# Side-chain preferences of a nanobody against a DUF1330 protein

The target was a DUF1330 domain-containing protein from *Salinibacterium*.

Target sequence: MIISCCVLFWAHPGLEADLSRYIDTVVDLEIEHGATVRYRGLTDATDDQPLEVHILEFPNEDMLSNFMGDERRVTMDPERQRVIAKIEIMQLTRQPVPAPRAPELPEPELPESELTR

Starting nanobody, numbered sequentially along the chain: QVQLVESGGALVQPGGSLRLSCAASGFDSGLYDDRWYRQAPGKEREWVAGIEALTGSTSYEDSVEGRFTISRDDARNTVYLQMNSLKPEDTAVYYCTKEKVRFLGDPEEEYWGQGTQVTVSS

Here is the predicted structure of the unmutated complex.
């Protein structure tokens, strides 16, 4: 069963760039373990907002568990704790999106033009 | 066969410290939340501390926050509870648990140790 998640990352104040660099490395490792990163959004991190918002999928629980146990990920735990103030994870079930009206738009990969129906 | 074995419980004076250990064996490679619970004589079992598998976040019951620290050593398959500044009201049997992270449609899967006695008394 595909595991679909929305993940929210908060940076410690002043460590926003460091968080995004850390996340670059984590995303590479997730993809190596079979993850698909459907969306990676960056906010301006004002007023209790998370800095990064991800929608990602693992093909199954075993692959997620393998990523979580990867020694490279485990070794990065001190950096994770240094830069991340909070993480929240929400499991998702796909909700169908109604067909777009004409003209048809490209698949949404556009951060500023993202719309939810 | 899955097994959780607590150890480290002892008799200690108020203000003392103990470190409890929870050795795990026989568990699959799945993701599990780790928790400590305690039960004092005549009272309901209560949650003390936890580590979330997916986030690594730790959390504590209000009365122990600042005094107790939960940690995990994956190499040894062991979860710890460092207890400092112990008080008579911390006297209880302490249990470690593992609860498998549930995905949509998964059944609840929770495992308990046998418990270790902590007694804080002058």
């Amino acid at each position: 069963m595909i595991i679909s998640c929305c993940v929210l990352f908060w940076a410690h104040p002043g460590l926003e760039a460091d968080l995004s660099r850390y996340i670059d490395t984590v995303v590479d490792l997730e993809i190596e373990h079979g993850a698909t990163v459907r969306y990676r959004g960056l906010t301006d991190a004002t007023d209790d907002q998370p800095l990064e918002v991800h929608i990602l999928e693992f093909p199954n629980e075993d692959m997620l568990s393998n990523f979580m146990g990867d020694e490279r990920r485990v070794t990065m735990d001190p950096e994770r704790q240094r830069v991340i103030a909070k993480i929240e994870i929400m499991q998702l079930t796909r909700q169908p999106v109604p067909a777009p009206r004409a003209p048809e738009l490209p698949e949404p990969e556009l951060p500023e033009s993202e719309l939810t129906r | 066969q899955v097994q959780l074995v607590e150890s480290g419980g002892a008799l200690v004076q108020p203000g003392g410290s103990l470190r409890l250990s929870c050795a795990a064996s026989g568990f699959d490679s799945g993701l599990y939340d780790d928790r400590w619970y305690r039960q004092a004589p005549g009272k309901e079992r209560e949650w003390v501390a936890g580590i979330e598998a997916l986030t690594g976040s730790t959390s504590y019951e209000d009365s122990v926050e600042g005094r107790f620290t939960i940690s995990r050593d994956d190499a040894r398959n062991t979860v710890y509870l460092q207890m400092n500044s112990l008080k008579p009201e911390d006297t209880a049997v302490y249990y470690c648990t593992k609860e498998k992270v549930r995905f949509l449609g998964d059944p609840e899967e929770e495992y308990w140790g046998q418990g270790t006695q902590v007694t804080v008394s002058s």

All structures and changes in binding were computed, and none was measured.

## CDR2 and the flanking loops

The predicted outcome for G56F, relative to the starting design, was a large gain. The binder's G56 had only grazed target R80, whereas F56 lay against target M68, R73 and R80. The ring probably buried methionine and arginine surface that glycine could not reach, outweighing a lost hydrogen bond from the backbone of binder T55 to target R80. This variant became the template for further mutations.

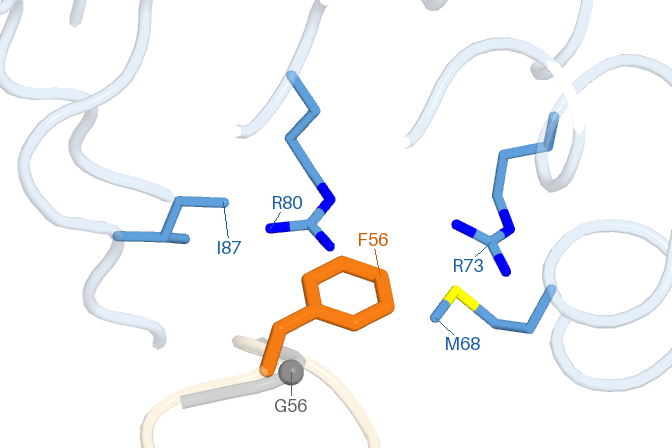
G56F, with the old residue in gray, the new in orange, and target M68, R73, R80 and I87 in blue. Each close-up shows one of several predicted models, with close polar atoms joined by dashes; some don't hold up in repeat predictions, and the text doesn't count them.

After L54H and L104R, the binder was predicted to hold on far more loosely than the template. Its L54 had rested on target M68 and I89, and its L104 on target T93. No reliable pose emerged, perhaps because polar side chains had replaced nonpolar contacts.

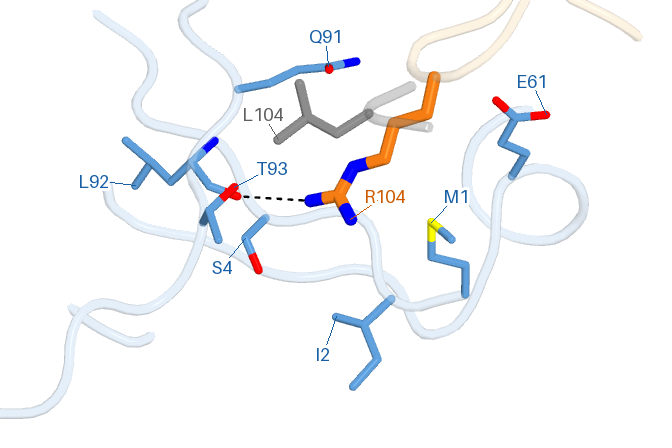
L104R near target E61, Q91, L92 and T93.

The form carrying L31Y, F103S and L104T gripped far less tightly in the prediction. Binder L31 had contacted target L64, S65 and M68, while F103 had covered target I3, E61, L64 and Q91. Shrinking the CDR3 side chains plausibly removed hydrophobic packing, but the new pose was too uncertain to confirm this.

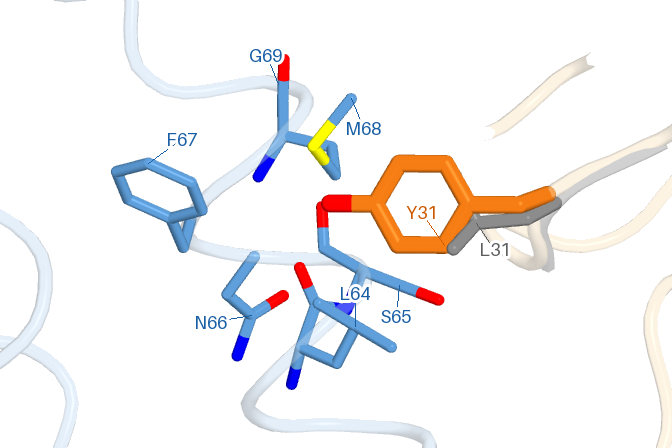
L31Y, laid onto the template's pose, beside target L64, S65 and M68.

L54W amounted to a predicted setback. Tryptophan kept leucine's partners, reached target C5, L56, L64 and F67, and hydrogen-bonded through its backbone to target R73. However, the binder shifted, separating its L31 from target L64 and its F56 from target M68, and breaking its R102 backbone bond to target Q91. Accommodating the large ring apparently cost more than it returned.

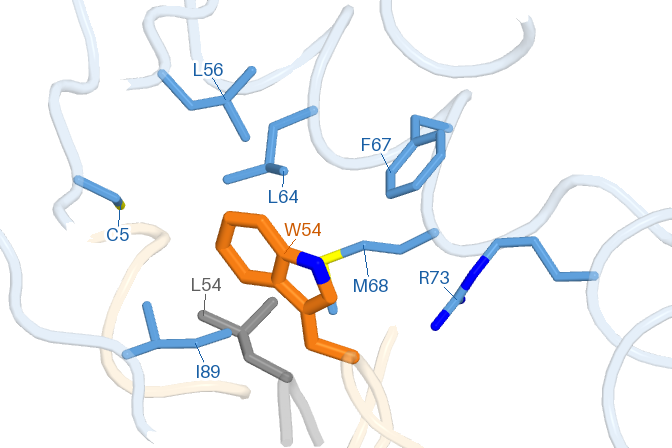
L54W among target C5, L56, L64, F67, M68, R73 and I89.

With S29I, L54R and T55Y installed, the nanobody was expected to prove a far inferior binder. Its S29 had skimmed target S65, and its T55 had leaned on target I87 and I89. The variant could not be placed with confidence. A charge at the nonpolar site of L54 was one possible cause.

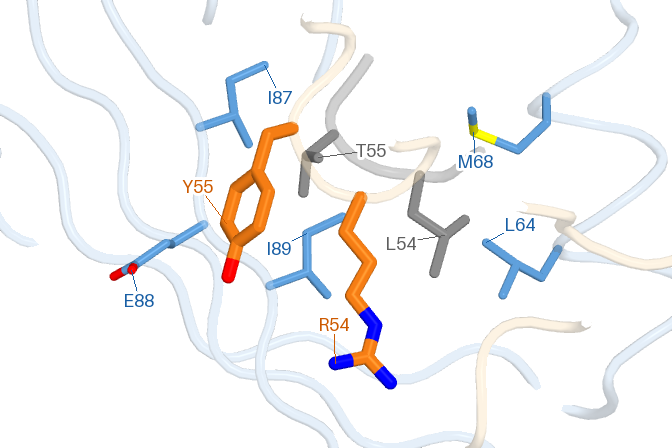
T55Y and L54R near target L64, M68, I87 and I89.

The computed outcome for L31H, F56Y and L104K, against the template, was a large loss. Each mutation added polarity to a binder side chain that had packed against the target, which may have made burial costlier. Without a dependable pose, the new contacts remained unknown.

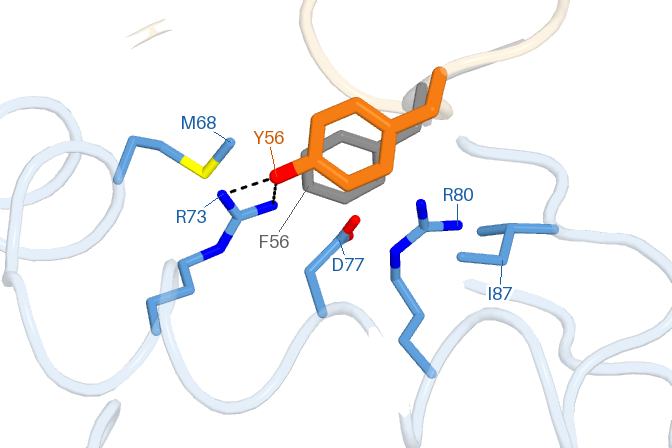
F56Y beside target M68, R73, D77 and R80.

## The interface rim and target R73

After V101W, the binder was predicted to hold on more loosely than the template. Valine had just reached target E61, and tryptophan found no stable partner. Binder D74 gained a salt bridge with target R73 but also approached the like-charged target D77. These changes did not clearly explain the loss.

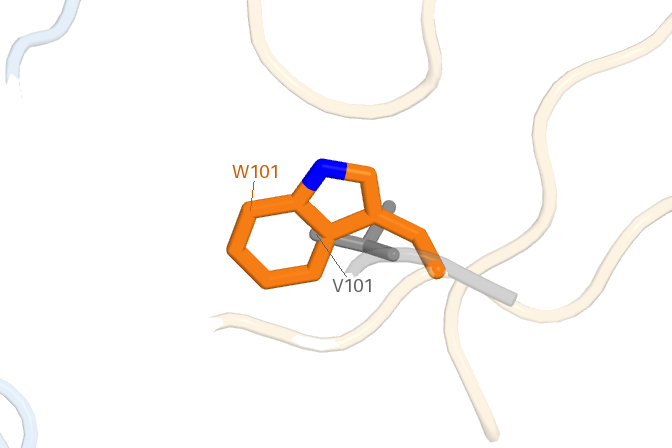
V101W, with no target residue close enough to be drawn.

The form carrying G30H, A53S and S57T was modelled to grip more tightly, and became the new template. Where binder G30 had brushed target S65, H30 lay along target S65, M68 and G69 and made a backbone hydrogen bond to S65. Binder position 53 exchanged faint contact with target M68 for a backbone bond to target R73, while position 57 stayed without a steady partner.

The pose also moved, letting the backbones of binder L54 and T55 bond to target R73 and R80, respectively. In exchange, T55 left target I87 and I89, and binder F56 left target M68. The added helix contact and arginine bonds probably helped, although no mutation was tested alone.

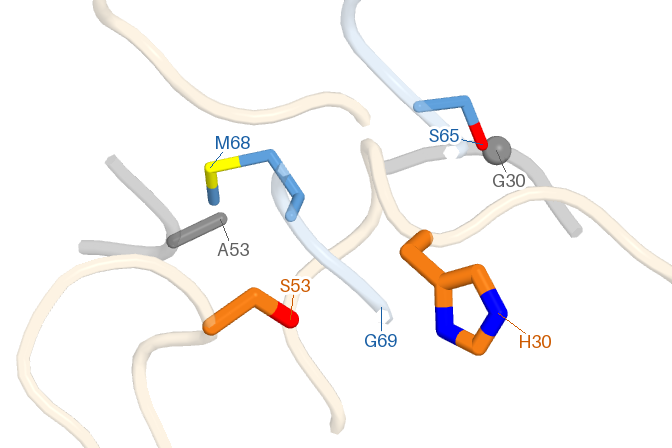
G30H and A53S with target S65, M68 and G69.

L54F with F103Y represented a large predicted setback. Binder F54 kept leucine's contacts and added target F67. Binder F103, by now resting on target M68 and I89, gave way to a tyrosine against target C5, I89 and Q91, with a backbone bond to Q91. Crowding was possible, but the contacts alone did not account for the result.

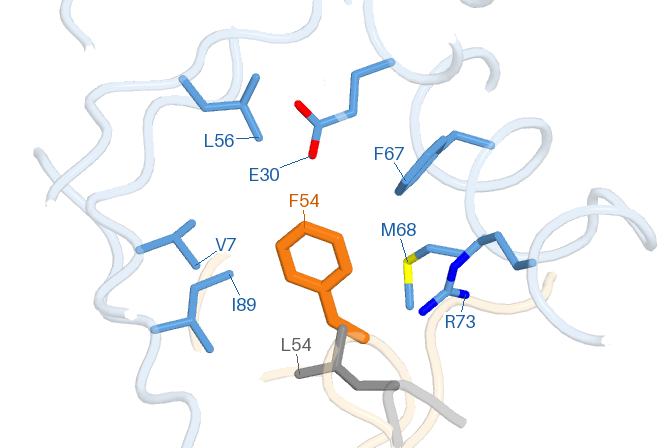
L54F among target F67, M68, R73 and I89.

With S53W, T55W and F103L in place, the nanobody was expected to be a much poorer binder than the template. Its S53 and T55 had bonded to target R73 and R80, and its F103 had covered target M68 and I89. No credible pose was found, conceivably because the tryptophans kept the CDR2 backbone from the arginines.

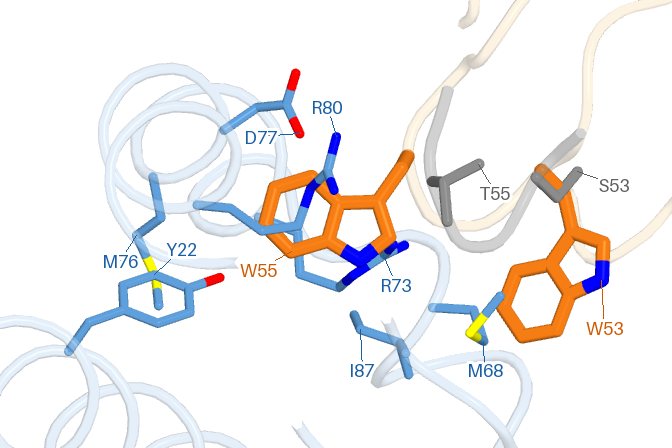
T55W and S53W, laid onto the template's pose, near target M68, R73, D77 and R80.

## CDR1, CDR3 and the helix around target L64

The predicted outcome for E110K, compared with the template, was essentially neutral. Neither glutamate nor lysine engaged the target steadily, which probably explained why reversing this CDR3 charge mattered so little. The mutation was not retained.

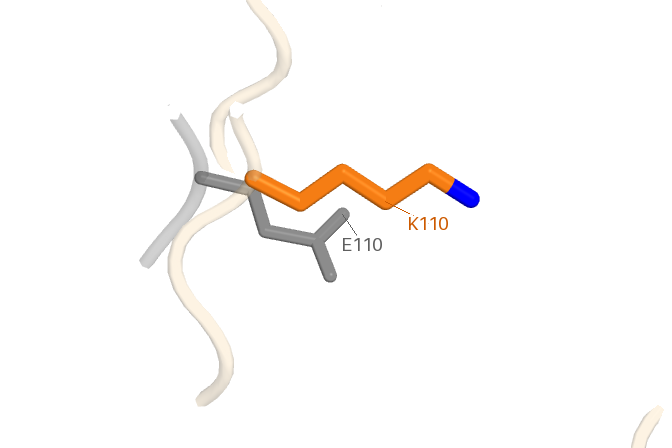
E110K, with no target residue near enough to be shown.

After L31M, the binder's computed hold was far looser than the template's. Leucine had nestled against target E61, L64 and S65, but methionine merely grazed S65, and binder H30 lost its backbone bond to that residue. Hydrophobicity alone thus seemed insufficient, and leucine's branched shape probably fitted the helix better.

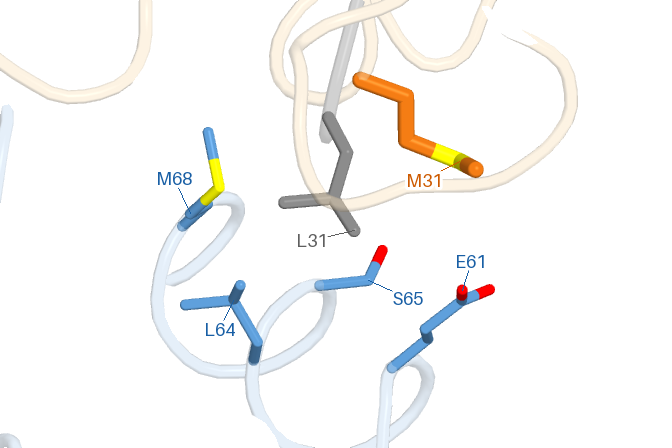
L31M beside target E61, L64, S65 and M68.

The L104G form was predicted to grip far less tightly. Leucine had lain against target L64 in this template, whereas glycine made no lasting contact. Lost hydrophobic burial, perhaps with a more flexible loop, was the likely cost. New contacts from binder T55 to target I87 and binder F103 to target Q91 did not compensate.

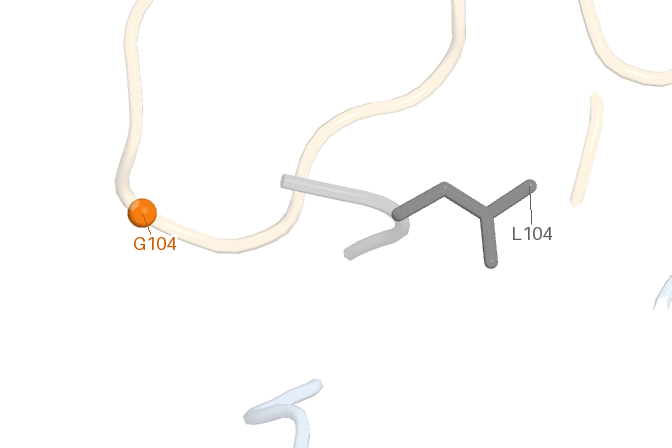
L104G, with the old binder laid onto the new pose and no target residue close enough to be drawn.

## Contacts around target M68, I89 and Q91

L54D with L104F came out as a large predicted setback. The binder's leucines had covered target M68, I89 and L64, and their replacements yielded no trustworthy pose. Burying a carboxylate on this nonpolar surface was a plausible penalty, though L104F might also have contributed.

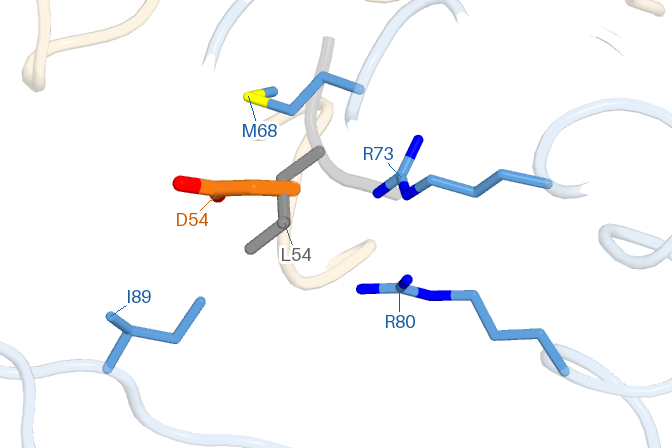
L54D near target M68, R73, R80 and I89.

With S29H and L54F installed, the nanobody was modelled as far inferior to the template. Binder H29 lost serine's light touch on target S65, and binder F54 again added target F67. Although binder D28 gained a hydrogen bond to target S65, binder H30 lost its own, and binder F56 left target V74. Phenylalanine at position 54 had now accompanied two large losses, suggesting a poor fit without isolating it.

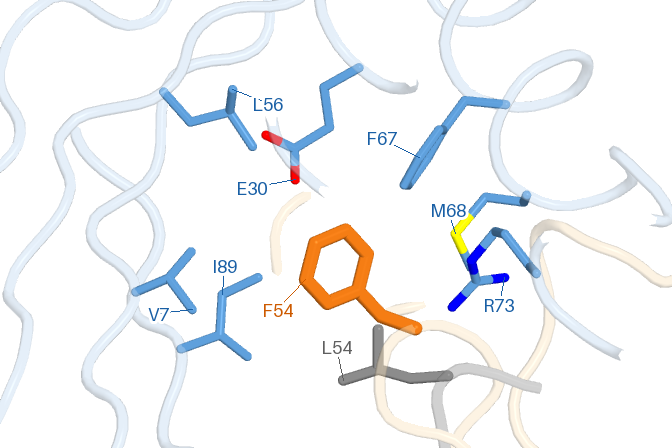
L54F with target L56, F67, M68, R73 and I89.

The computed outcome for S53W with G105S, against the template, was a large loss. Binder W53 settled on target M68 instead of bonding to target R73, and binder S105 lacked glycine's slight contact with target Q91. The pose shifted, and binder L54 and T55 also lost their backbone bonds to the target's arginines, suggesting that the bulky ring had displaced CDR2.

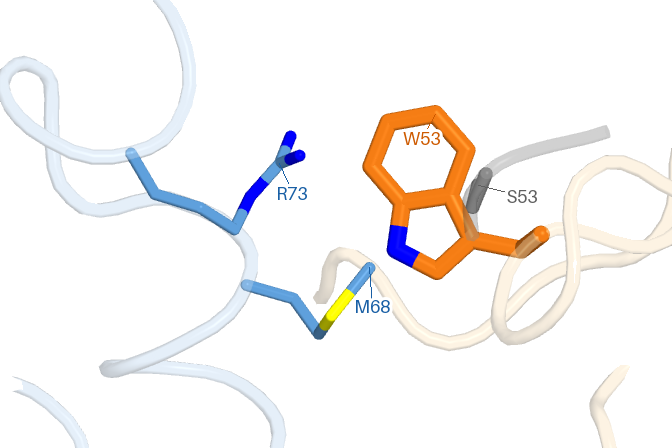
S53W beside target M68 and R73.

After G105N and D106G, the binder was predicted to hold on more tightly than the template, and both mutations were kept. Binder G105 had scarcely met target Q91, whereas N105 lay against it and formed a backbone hydrogen bond to it. Binder position 106 had no steady partner before or after. The Q91 contact offered the simplest explanation, but removing a charge or freeing the loop could also have helped.

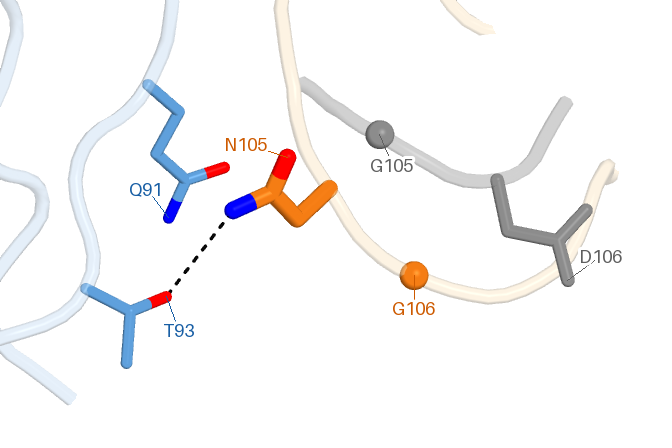
G105N and D106G near target Q91 and T93.

## The assembled interface

The best design overall combined G30H, A53S, G56F, S57T, G105N and D106G. Its interface was modelled with confidence, and it was predicted to bind far better than the starting nanobody.

Final sequence: QVQLVESGGALVQPGGSLRLSCAASGFDSHLYDDRWYRQAPGKEREWVAGIESLTFTTSYEDSVEGRFTISRDDARNTVYLQMNSLKPEDTAVYYCTKEKVRFLNGPEEEYWGQGTQVTVSS

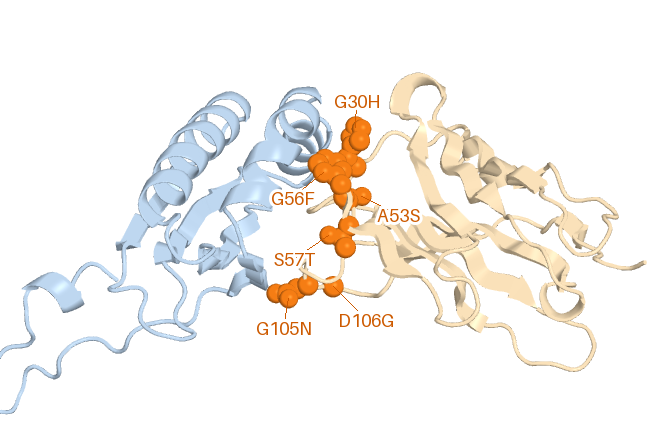
The final complex, with the target in pale blue, the binder in pale orange and side chains that differ from the start as orange spheres.

The predictions favored a closely fitted hydrophobic core, with binder L31 and L104 on target L64, and binder L54 and F103 on target M68 and I89. Single mutations supported each leucine, whereas F103 was changed only in combination. Phenylalanine at binder position 56, ultimately against target R73, V74 and D77, gave the only gain traceable to one mutation.

Around this core, the favored design placed binder H30 along the helix at target S65, K100 in a salt bridge with target E61, and F103 and N105 in backbone bonds with target Q91. Small side chains at binder positions 53 and 55 appeared to let the CDR2 backbone reach target R73 and R80.

The predictions disfavored variants with aromatic or charged residues at binder position 54, bulky rings at 53, 55 or 101, or any tested replacement of L31 or L104, although much of this evidence came from combined mutations. Fitting the surface while preserving backbone hydrogen bonds appeared to matter more than adding contacts.